Side-chain replacements in a minibinder against CutA

The target was the divalent-cation tolerance protein CutA from Planctomycetota.

Target sequence: MSDRVDDLAEDMANGLAYVTTTVANLDDAEKLAGELVSQSLAACVQIDGPITSHYRWAGKVQTSSEYRLSIKTSQKAWPRLLSKLPKMHPYEEPEIIMTKIDQFSPGYGSWVIDQTT

Starting binder: SIDDELEKFIDEQESFYKKYGFKIKSEELYDEYVQLFLSFVKDVKEYEKKLENAKDEKDAEKIRKEASKILKVYEKKAKKIKEQIKKDLQ

Predicted structure:
């Protein structure tokens, strides 16, 4: 009972999420990253790129250059982020993918919670 | 037994959290649910400590009855919060 209950309590109180999205150019990436942090939807947004995306469009495989935003946020803030990000995003149907962060250093976790409250 | 009932309550909260935890739209309801569970954890640990220190079976049964009353309160509160969370998801 004790270890499992403590683990669940920890997850509930300090849950973190890692979210990814992509945009077409660096200017859009920087604007979106700044807005996410300024609105406390993310504690940190890292921009990586350019990257090459392969996808099917109009029946053909195509390629494009994009930039990836790596978004660190809290479980508590995730629904608010998911609600707002599509409206802030320059794409009509953007990639927005979340994964749970299972483990993290305590100081980092506290900081992310504080920045997204 | 009360121990079985406590384990069942924990299972139910774990299942609910895994399914809905990242979907709770209201940060207030999220905090309320988390605080309820943290309070439950403290009371479970206090129950276990009291039972471990029980003087005899009569004392142990009194402790179990008290825990059963407390569990009923948590079950009612959890049900109410979960209903509000699910309503917000619609």
């Amino acid at each position: 009972m004790s270890d499992r209950v403590d683990d669940l309590a920890e997850d509930m109180a300090n849950g973190l999420a890692y979210v990814t999205t992509t945009v077409a150019n660096l200017d859009d990436a920087e604007k979106l990253a700044g807005e996410l942090v300024s609105q406390s939807l993310a504690a940190c947004v890292q921009i990586d790129g350019p990257i090459t995306s392969h996808y099917r469009w109009a029946g053909k495989v195509q390629t494009s250059s994009e930039y990836r935003l790596s978004i660190k946020t809290s479980q508590k803030a995730w629904p608010r982020l998911l609600s707002k990000l599509p409206k802030m995003h320059p794409y009509e149907e953007p990639e927005i993918i979340m994964t749970k962060i299972d483990q993290f250093s305590p100081g980092y976790g506290s900081w992310v919670i504080d920045q997204t409250t | 037994s009360i121990d079985d009932e406590l384990e069942k309550f924990i299972d139910e909260q774990e299942s609910f959290y895994k399914k809905y935890g990242f979907k709770i739209k209201s940060e207030e309801l999220y905090d309320e649910y988390v605080q309820l569970f943290l309070s439950f954890v403290k009371d479970v640990k206090e129950y276990e400590k009291k039972l471990e220190n029980a003087k005899d079976e009569k004392d142990a049964e009194k402790i179990r009855k008290e825990a059963s009353k407390i569990l009923k309160v948590y079950e009612k509160k959890a049900k109410k919060i979960k209903e509000q969370i699910k309503k917000d998801l619609q």

All structures and binding outcomes here were predicted by computer, and none was measured.

1. With Glu7Arg and Ile10Gln in the binder, predicted binding fell far below that of the starting design, which stayed the baseline. On the binder's first helix, Glu7 had lain against target Met1 and formed a salt bridge with Arg4, while Ile10 had nestled among target Met1, Arg4 and Val5. The variant could not be placed reliably. A positive charge near Arg4 or a polar amide in a greasy patch could each have been responsible.

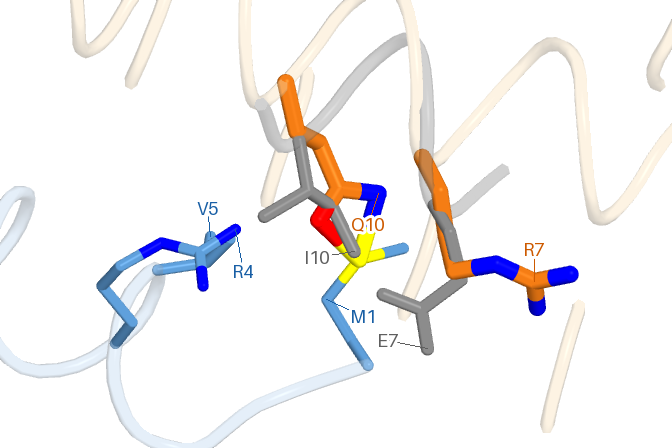
Glu7Arg and Ile10Gln by target Met1, Arg4 and Val5, with old side chains gray, new ones orange and target residues blue. In every panel, a dashed line is a polar contact in that particular model; only those that persist from model to model count as bonds in the text.

2. Judged against the baseline, the Phe22Gly and Glu66Asn design had a firmer predicted hold, and both replacements were kept. Phe22, on the first helix, had rested against target Gln75, Trp78, Met98 and Lys100; glycine retained only the backbone hydrogen bond to Trp78. Position 66, on the third helix, had no lasting target contact either way. Binder Tyr30 gained target Pro79, while binder Tyr17 lost its hydrogen bond to the target's Asp11 backbone. These contacts did not readily explain the gain.

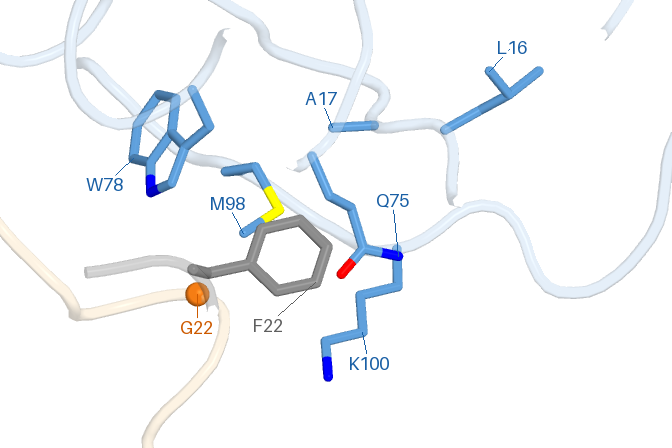
Phe22Gly beside target Gln75, Trp78, Met98 and Lys100.

3. Glu7Leu with Glu27Asp was predicted to weaken binding greatly. Leu7 still touched target Met1 but had no charge to pair with Arg4. On the second helix, the shorter Asp27 kept the salt bridge to target Arg80, while its packing moved from Arg80 to Lys76. Either replacement could have carried the cost.

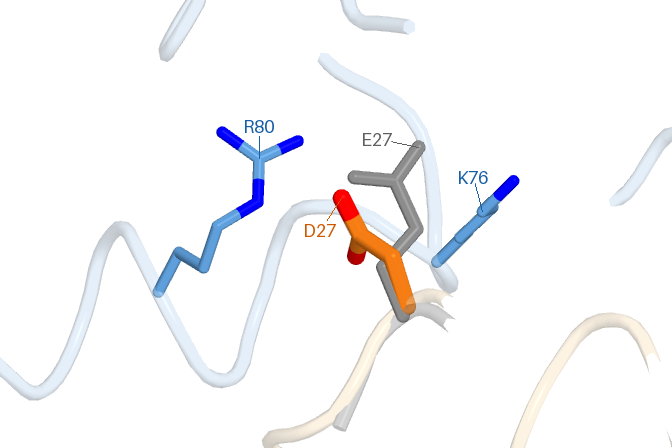
Glu27Asp near target Lys76 and Arg80, with the old binder laid onto the new pose.

4. Had Glu14Asp and Leu38Phe gone ahead, the baseline would have been by far the better predicted binder. Glu14, on the first helix, had paired with target Arg4 and leaned on Leu8; aspartate, one methylene shorter, lost the bridge and only grazed Leu8. On the second helix, Phe38 kept target Ala9 and added Ala13. Lost reach was a plausible cause, though the bulky ring may also have fitted poorly.

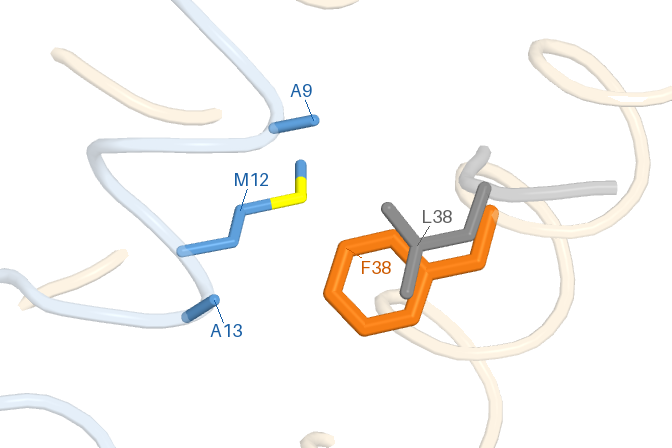
Leu38Phe against target Ala9, Met12 and Ala13.

5. Think of Glu7Lys with Tyr30Gly as a large downgrade to predicted binding. Tyr30, on the second helix, had hydrogen-bonded to the backbone of target Met12 and lain across Gln75, Lys76 and Pro79. No trustworthy complex emerged. Lysine reversed a charge next to target Arg4, and glycine may have loosened the helix as well as removing the ring.

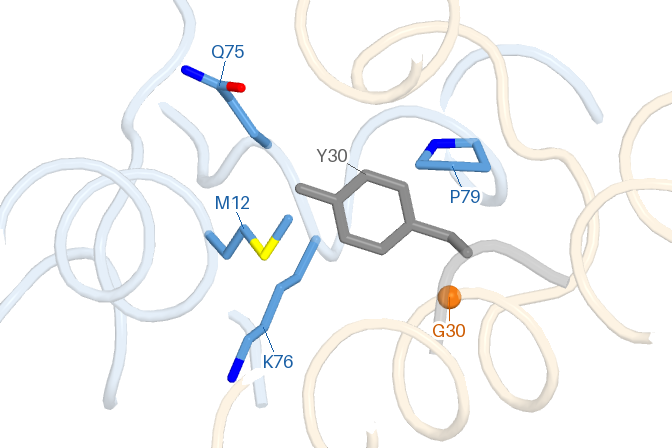
Tyr30Gly among target Met12, Gln75, Lys76 and Pro79.

6. When Ile10Val, Tyr17Trp and Val44Leu were made, predicted binding went up, and this became the baseline. Val10 kept isoleucine's partners. On the first helix, Trp17 retained target Met12, added Leu8 and traded a hydrogen bond to Gln75 for one to target Asp11. Leu44, on the second helix, met target Val5 in place of Met1. Better coverage of the target's hydrophobic helix face may have outweighed losses such as binder Glu7's salt bridge, but no replacement was tested alone.

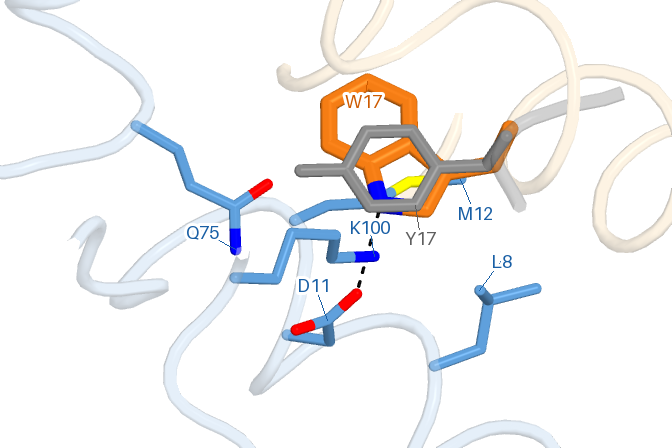
Tyr17Trp beside target Leu8, Asp11, Met12 and Gln75.

7. Next to the baseline, the Val10Leu and Tyr30Glu design had a far looser modelled hold. It found no dependable position on the target. Leucine branches differently from valine and isoleucine and may have fitted badly among target Met1, Arg4 and Val5. Glutamate, meanwhile, put a charge where the tyrosine had bonded to the backbone of target Met12.

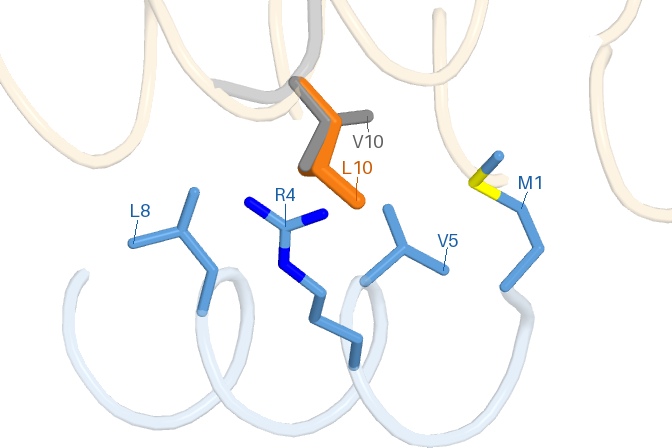
Val10Leu near target Met1, Arg4, Val5 and Leu8.

8. In the computational screen, Leu6Met with Lys25Met was predicted to leave binding about unchanged, and neither was kept. Before and after, binder position 6 on the first helix only brushed target Met1, and loop position 25 only brushed target Pro79. Such marginal contacts presumably left little to gain or lose.

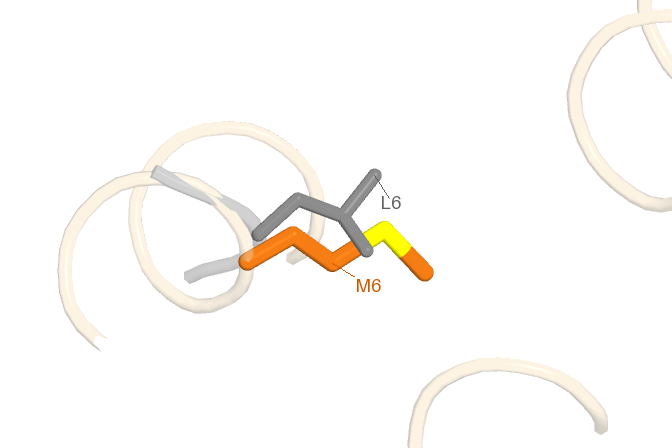
Leu6Met, with no target residue close enough to draw.

9. Adopting Glu14Thr and Glu27Trp would have given a much poorer predicted binder than the baseline. The salt bridges from these positions to target Arg4 and Arg80 vanished, and Trp27 settled on target Phe104. Binder Ile24 and Tyr30 reached target Pro106, while binder Trp17, Gly22 and Tyr30 lost their hydrogen bonds to the target. The binder appeared to have shifted, gaining packing that did not repay the losses.

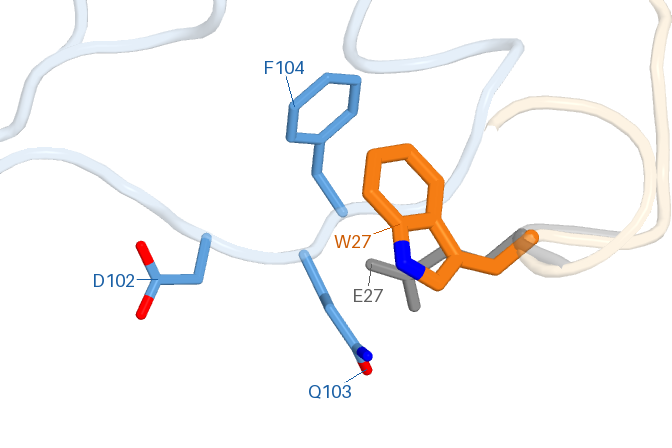
Glu27Trp by target Asp102, Gln103 and Phe104, with the old binder laid onto the new pose.

10. Asp11Glu with Trp17Ala amounted to a downgrade in predicted binding. Binder Glu11, on the first helix, preserved the salt bridge to target Arg4. Ala17 lost the hydrogen bond to target Asp11 and the contact with Leu8, and scarcely reached Met12 and Lys100. The missing indole therefore seemed the likelier cause.

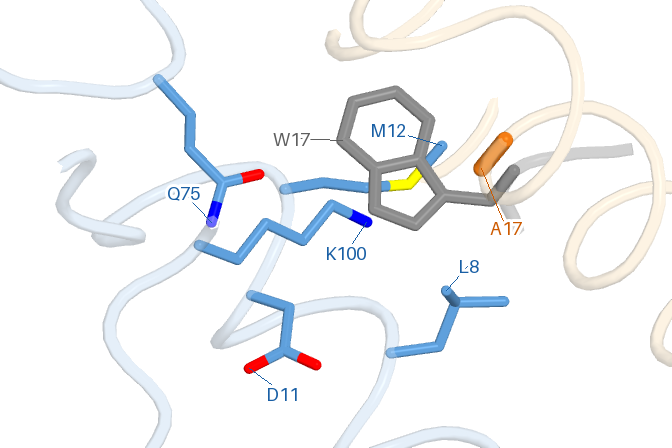
Trp17Ala facing target Leu8, Asp11, Met12 and Lys100.

11. With Glu7Ala and Tyr30Ser in place, predicted binding stayed roughly level, and the baseline was retained. Ala7 hardly touched target Met1, and Ser30 kept none of tyrosine's contacts with target Met12, Gln75 and Lys76. Glu7 had already lost its salt bridge, so it had little to give up. The contacts did not explain the tolerance at position 30, but it suggested that a well-connected residue can still be dispensable.

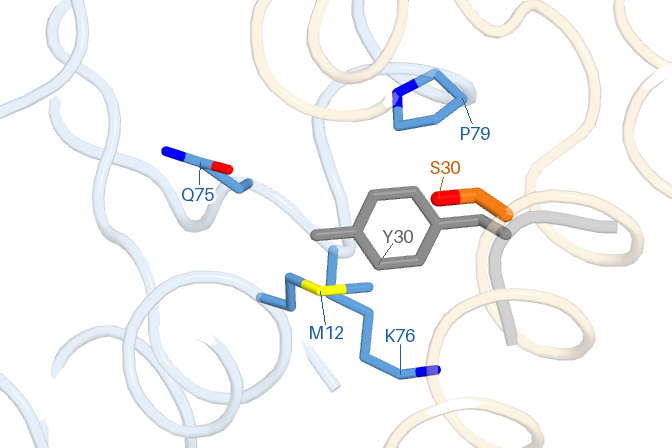
Tyr30Ser near target Met12, Gln75, Lys76 and Pro79.

12. Compared with the baseline, the Leu6Tyr and Val10Asp design had a much weaker computed grip. Tyr6, like leucine, merely skimmed target Met1. Asp10 kept target Val5 but lost Met1 and Arg4, forming no salt bridge despite the nearby arginine. Partly burying an unpaired carboxylate is costly, which probably contributed.

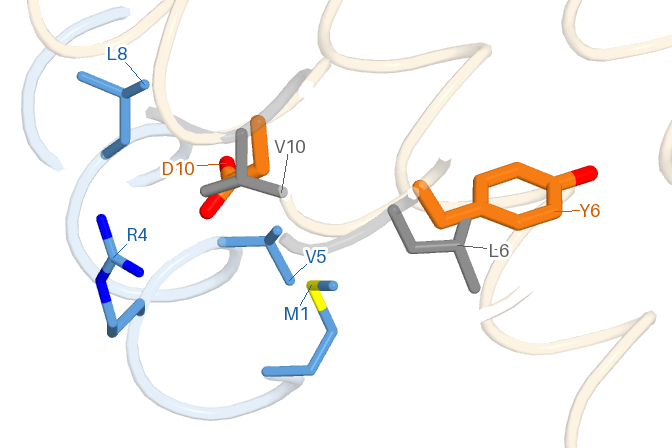
Val10Asp and Leu6Tyr by target Met1, Arg4, Val5 and Leu8.

13. Leu6Ala with Phe37Arg was predicted to weaken binding severely. Leu6 had been peripheral, whereas Phe37, on the second helix, had sat among target Val5, Leu8, Ala9 and Met12. No credible bound arrangement was found, most likely because a charged side chain had replaced a ring at the centre of a hydrophobic patch.

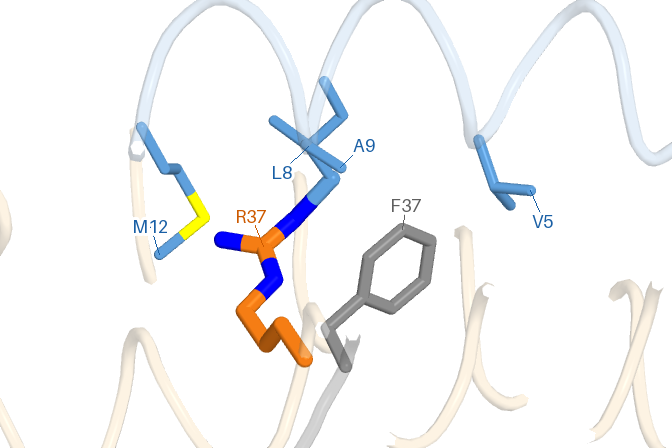
Phe37Arg amid target Val5, Leu8, Ala9 and Met12.

14. Had Glu14Lys and Lys45Ser been accepted, the baseline would have been the better predicted binder. Lys14 put a positive charge close to target Arg4, where a salt bridge had been. On the second helix, Ser45 gave up lysine's bridge to target Asp6. Both worsened the charge match, and their effects could not be separated.

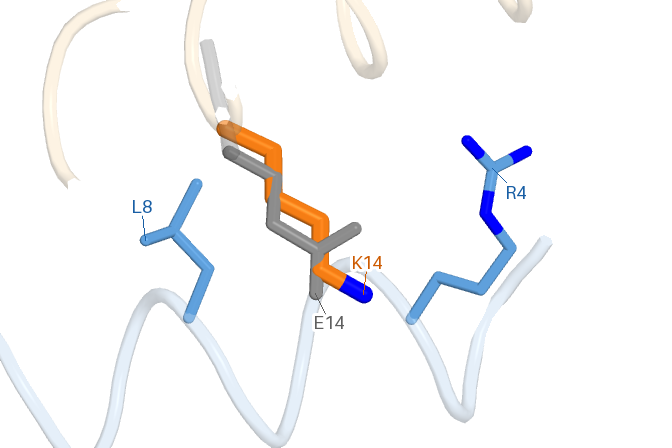
Glu14Lys next to target Arg4 and Leu8.

15. Count Tyr30Arg with Val34Leu as a steep downgrade to expected binding. Arg30 kept the bond to the backbone of target Met12 and the contact with Lys76, but lost Gln75. A helical turn along, Leu34 touched target Met12 and Ala13 as valine had. However, binder Asp31 lost its bridge to target Lys76, and binder Leu38 left target Ala9. Repulsion from Lys76 or crowding by the larger Leu34 may have disturbed these neighbours.

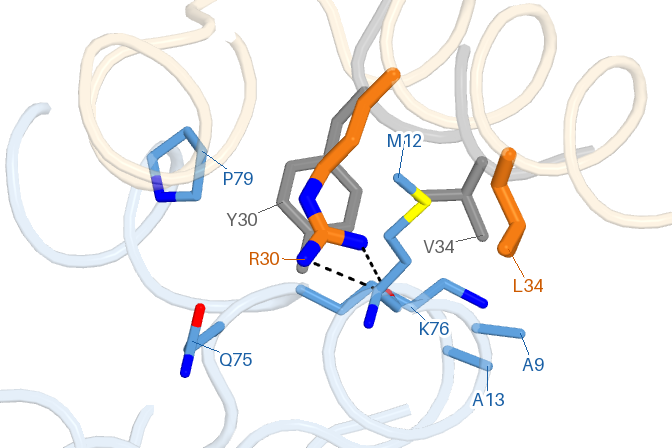
Tyr30Arg and Val34Leu near target Ala9, Met12, Ala13 and Lys76.

16. When Asp11Pro, Glu27Asp and Tyr30Arg were made, predicted binding dropped sharply. Pro11 touched target Arg4 without a salt bridge, Asp27 lost target Arg80, and Arg30 retained only target Lys76. Proline also lacks the amide hydrogen that a helix needs, so backbone strain may have added to the lost charge pairs.

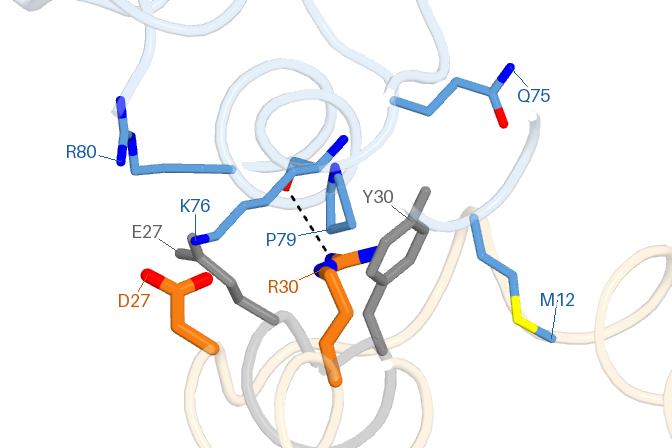
Tyr30Arg and Glu27Asp by target Met12, Lys76 and Arg80.

17. Set against the baseline, the Gly22Ser and Lys25Arg design had a firmer predicted hold, and both were carried forward. Ser22 made the same backbone hydrogen bond to target Trp78, and Arg25, like lysine, only grazed target Pro79. The contacts left the gain unexplained, although serine may have steadied the backbone, being less flexible than glycine.

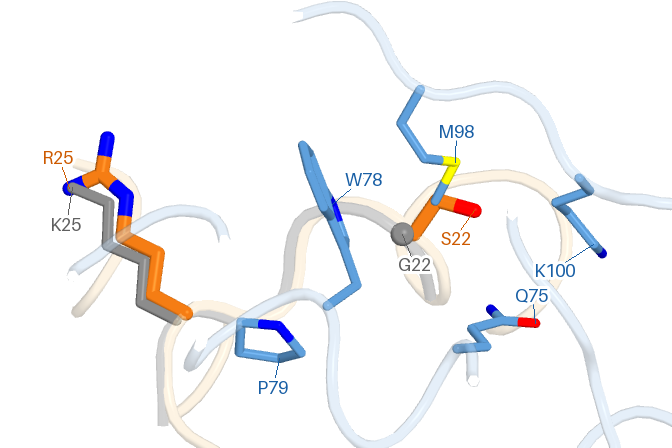
Gly22Ser and Lys25Arg near target Gln75, Trp78, Pro79 and Met98.

18. In the screen, Asp11Met with Arg25Trp was predicted to weaken binding. Met11 gave up the salt bridge to target Arg4, while Trp25 reached from the loop to target Leu82. Binder Tyr30 also lost its hydrogen bond, and binder Glu14 and Phe37 lost target Leu8 and Val5, respectively. New packing at the rim apparently did not cover these losses.

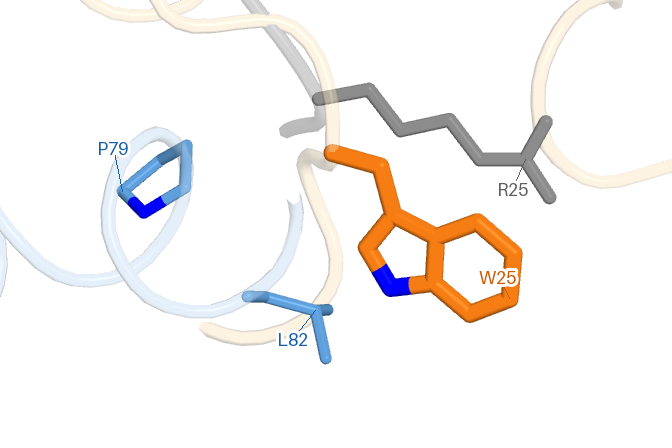
Arg25Trp beside target Pro79 and Leu82.

19. Taking up Glu27Asp and Phe37Arg would have left the baseline far ahead in predicted binding. Glu27 had touched target Lys76 and paired with Arg80, and Phe37 had covered target Val5, Leu8, Ala9 and Met12. Like the earlier Arg37 design, this one had no reliable placement, which pointed to the arginine without clearing Asp27.

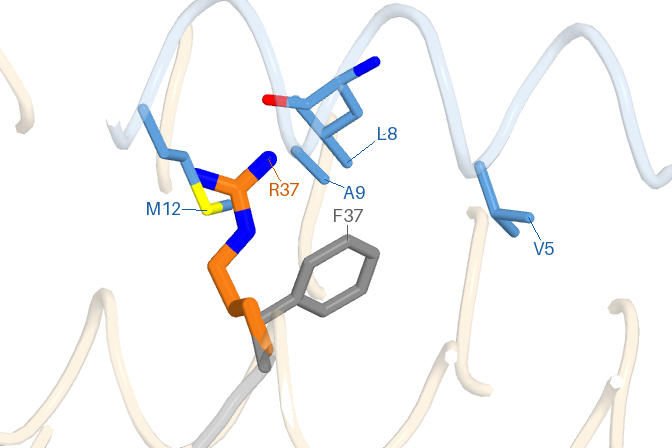
Phe37Arg by target Val5, Leu8, Ala9 and Met12, with the variant laid onto the earlier design's pose.

The best overall was design 17, predicted to bind far better than the start. It differed from the starting binder by Ile10Val, Tyr17Trp, Phe22Ser (by way of glycine), Lys25Arg, Val44Leu and Glu66Asn.

Final binder: SIDDELEKFVDEQESFWKKYGSKIRSEELYDEYVQLFLSFVKDLKEYEKKLENAKDEKDAEKIRKNASKILKVYEKKAKKIKEQIKKDLQ

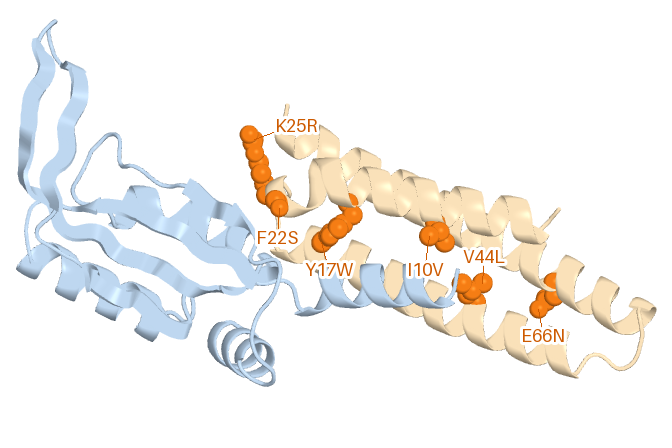
The final complex, with the target pale blue, the binder pale orange and side chains that differ from the start as orange spheres.

The predictions favored hydrophobic cover for the target's N-terminal helix, along Val5, Leu8, Ala9 and Met12. On the binder, that meant phenylalanine at 37, a large aromatic at 17 (tryptophan in the best design) and valine or isoleucine at 10. Tyr33, Val34, Leu38, Val41 and Leu44 completed that surface.

Around it, they favored complementary charges with enough reach: binder Asp11 and Glu14 for target Arg4, binder Glu27 for target Arg80, binder Asp31 for target Lys76, and binder Lys45 for target Asp6. Binder position 22 bonded to target Trp78 through its backbone, and a small residue sufficed there. Alanine at 7 and serine at 30 were tolerated together, as were methionines at 6 and 25.

The predictions disfavored binders with polar or charged residues at 10 or 37, positive charge at 7 or 14, shortened or missing acids at 14 or 27, no acid at 11, or glycine or a charge at 30. Extra packing did not rescue designs that lost their salt bridges at 11, 14 or 27. Because every design combined replacements, these preferences for single positions remain inferences.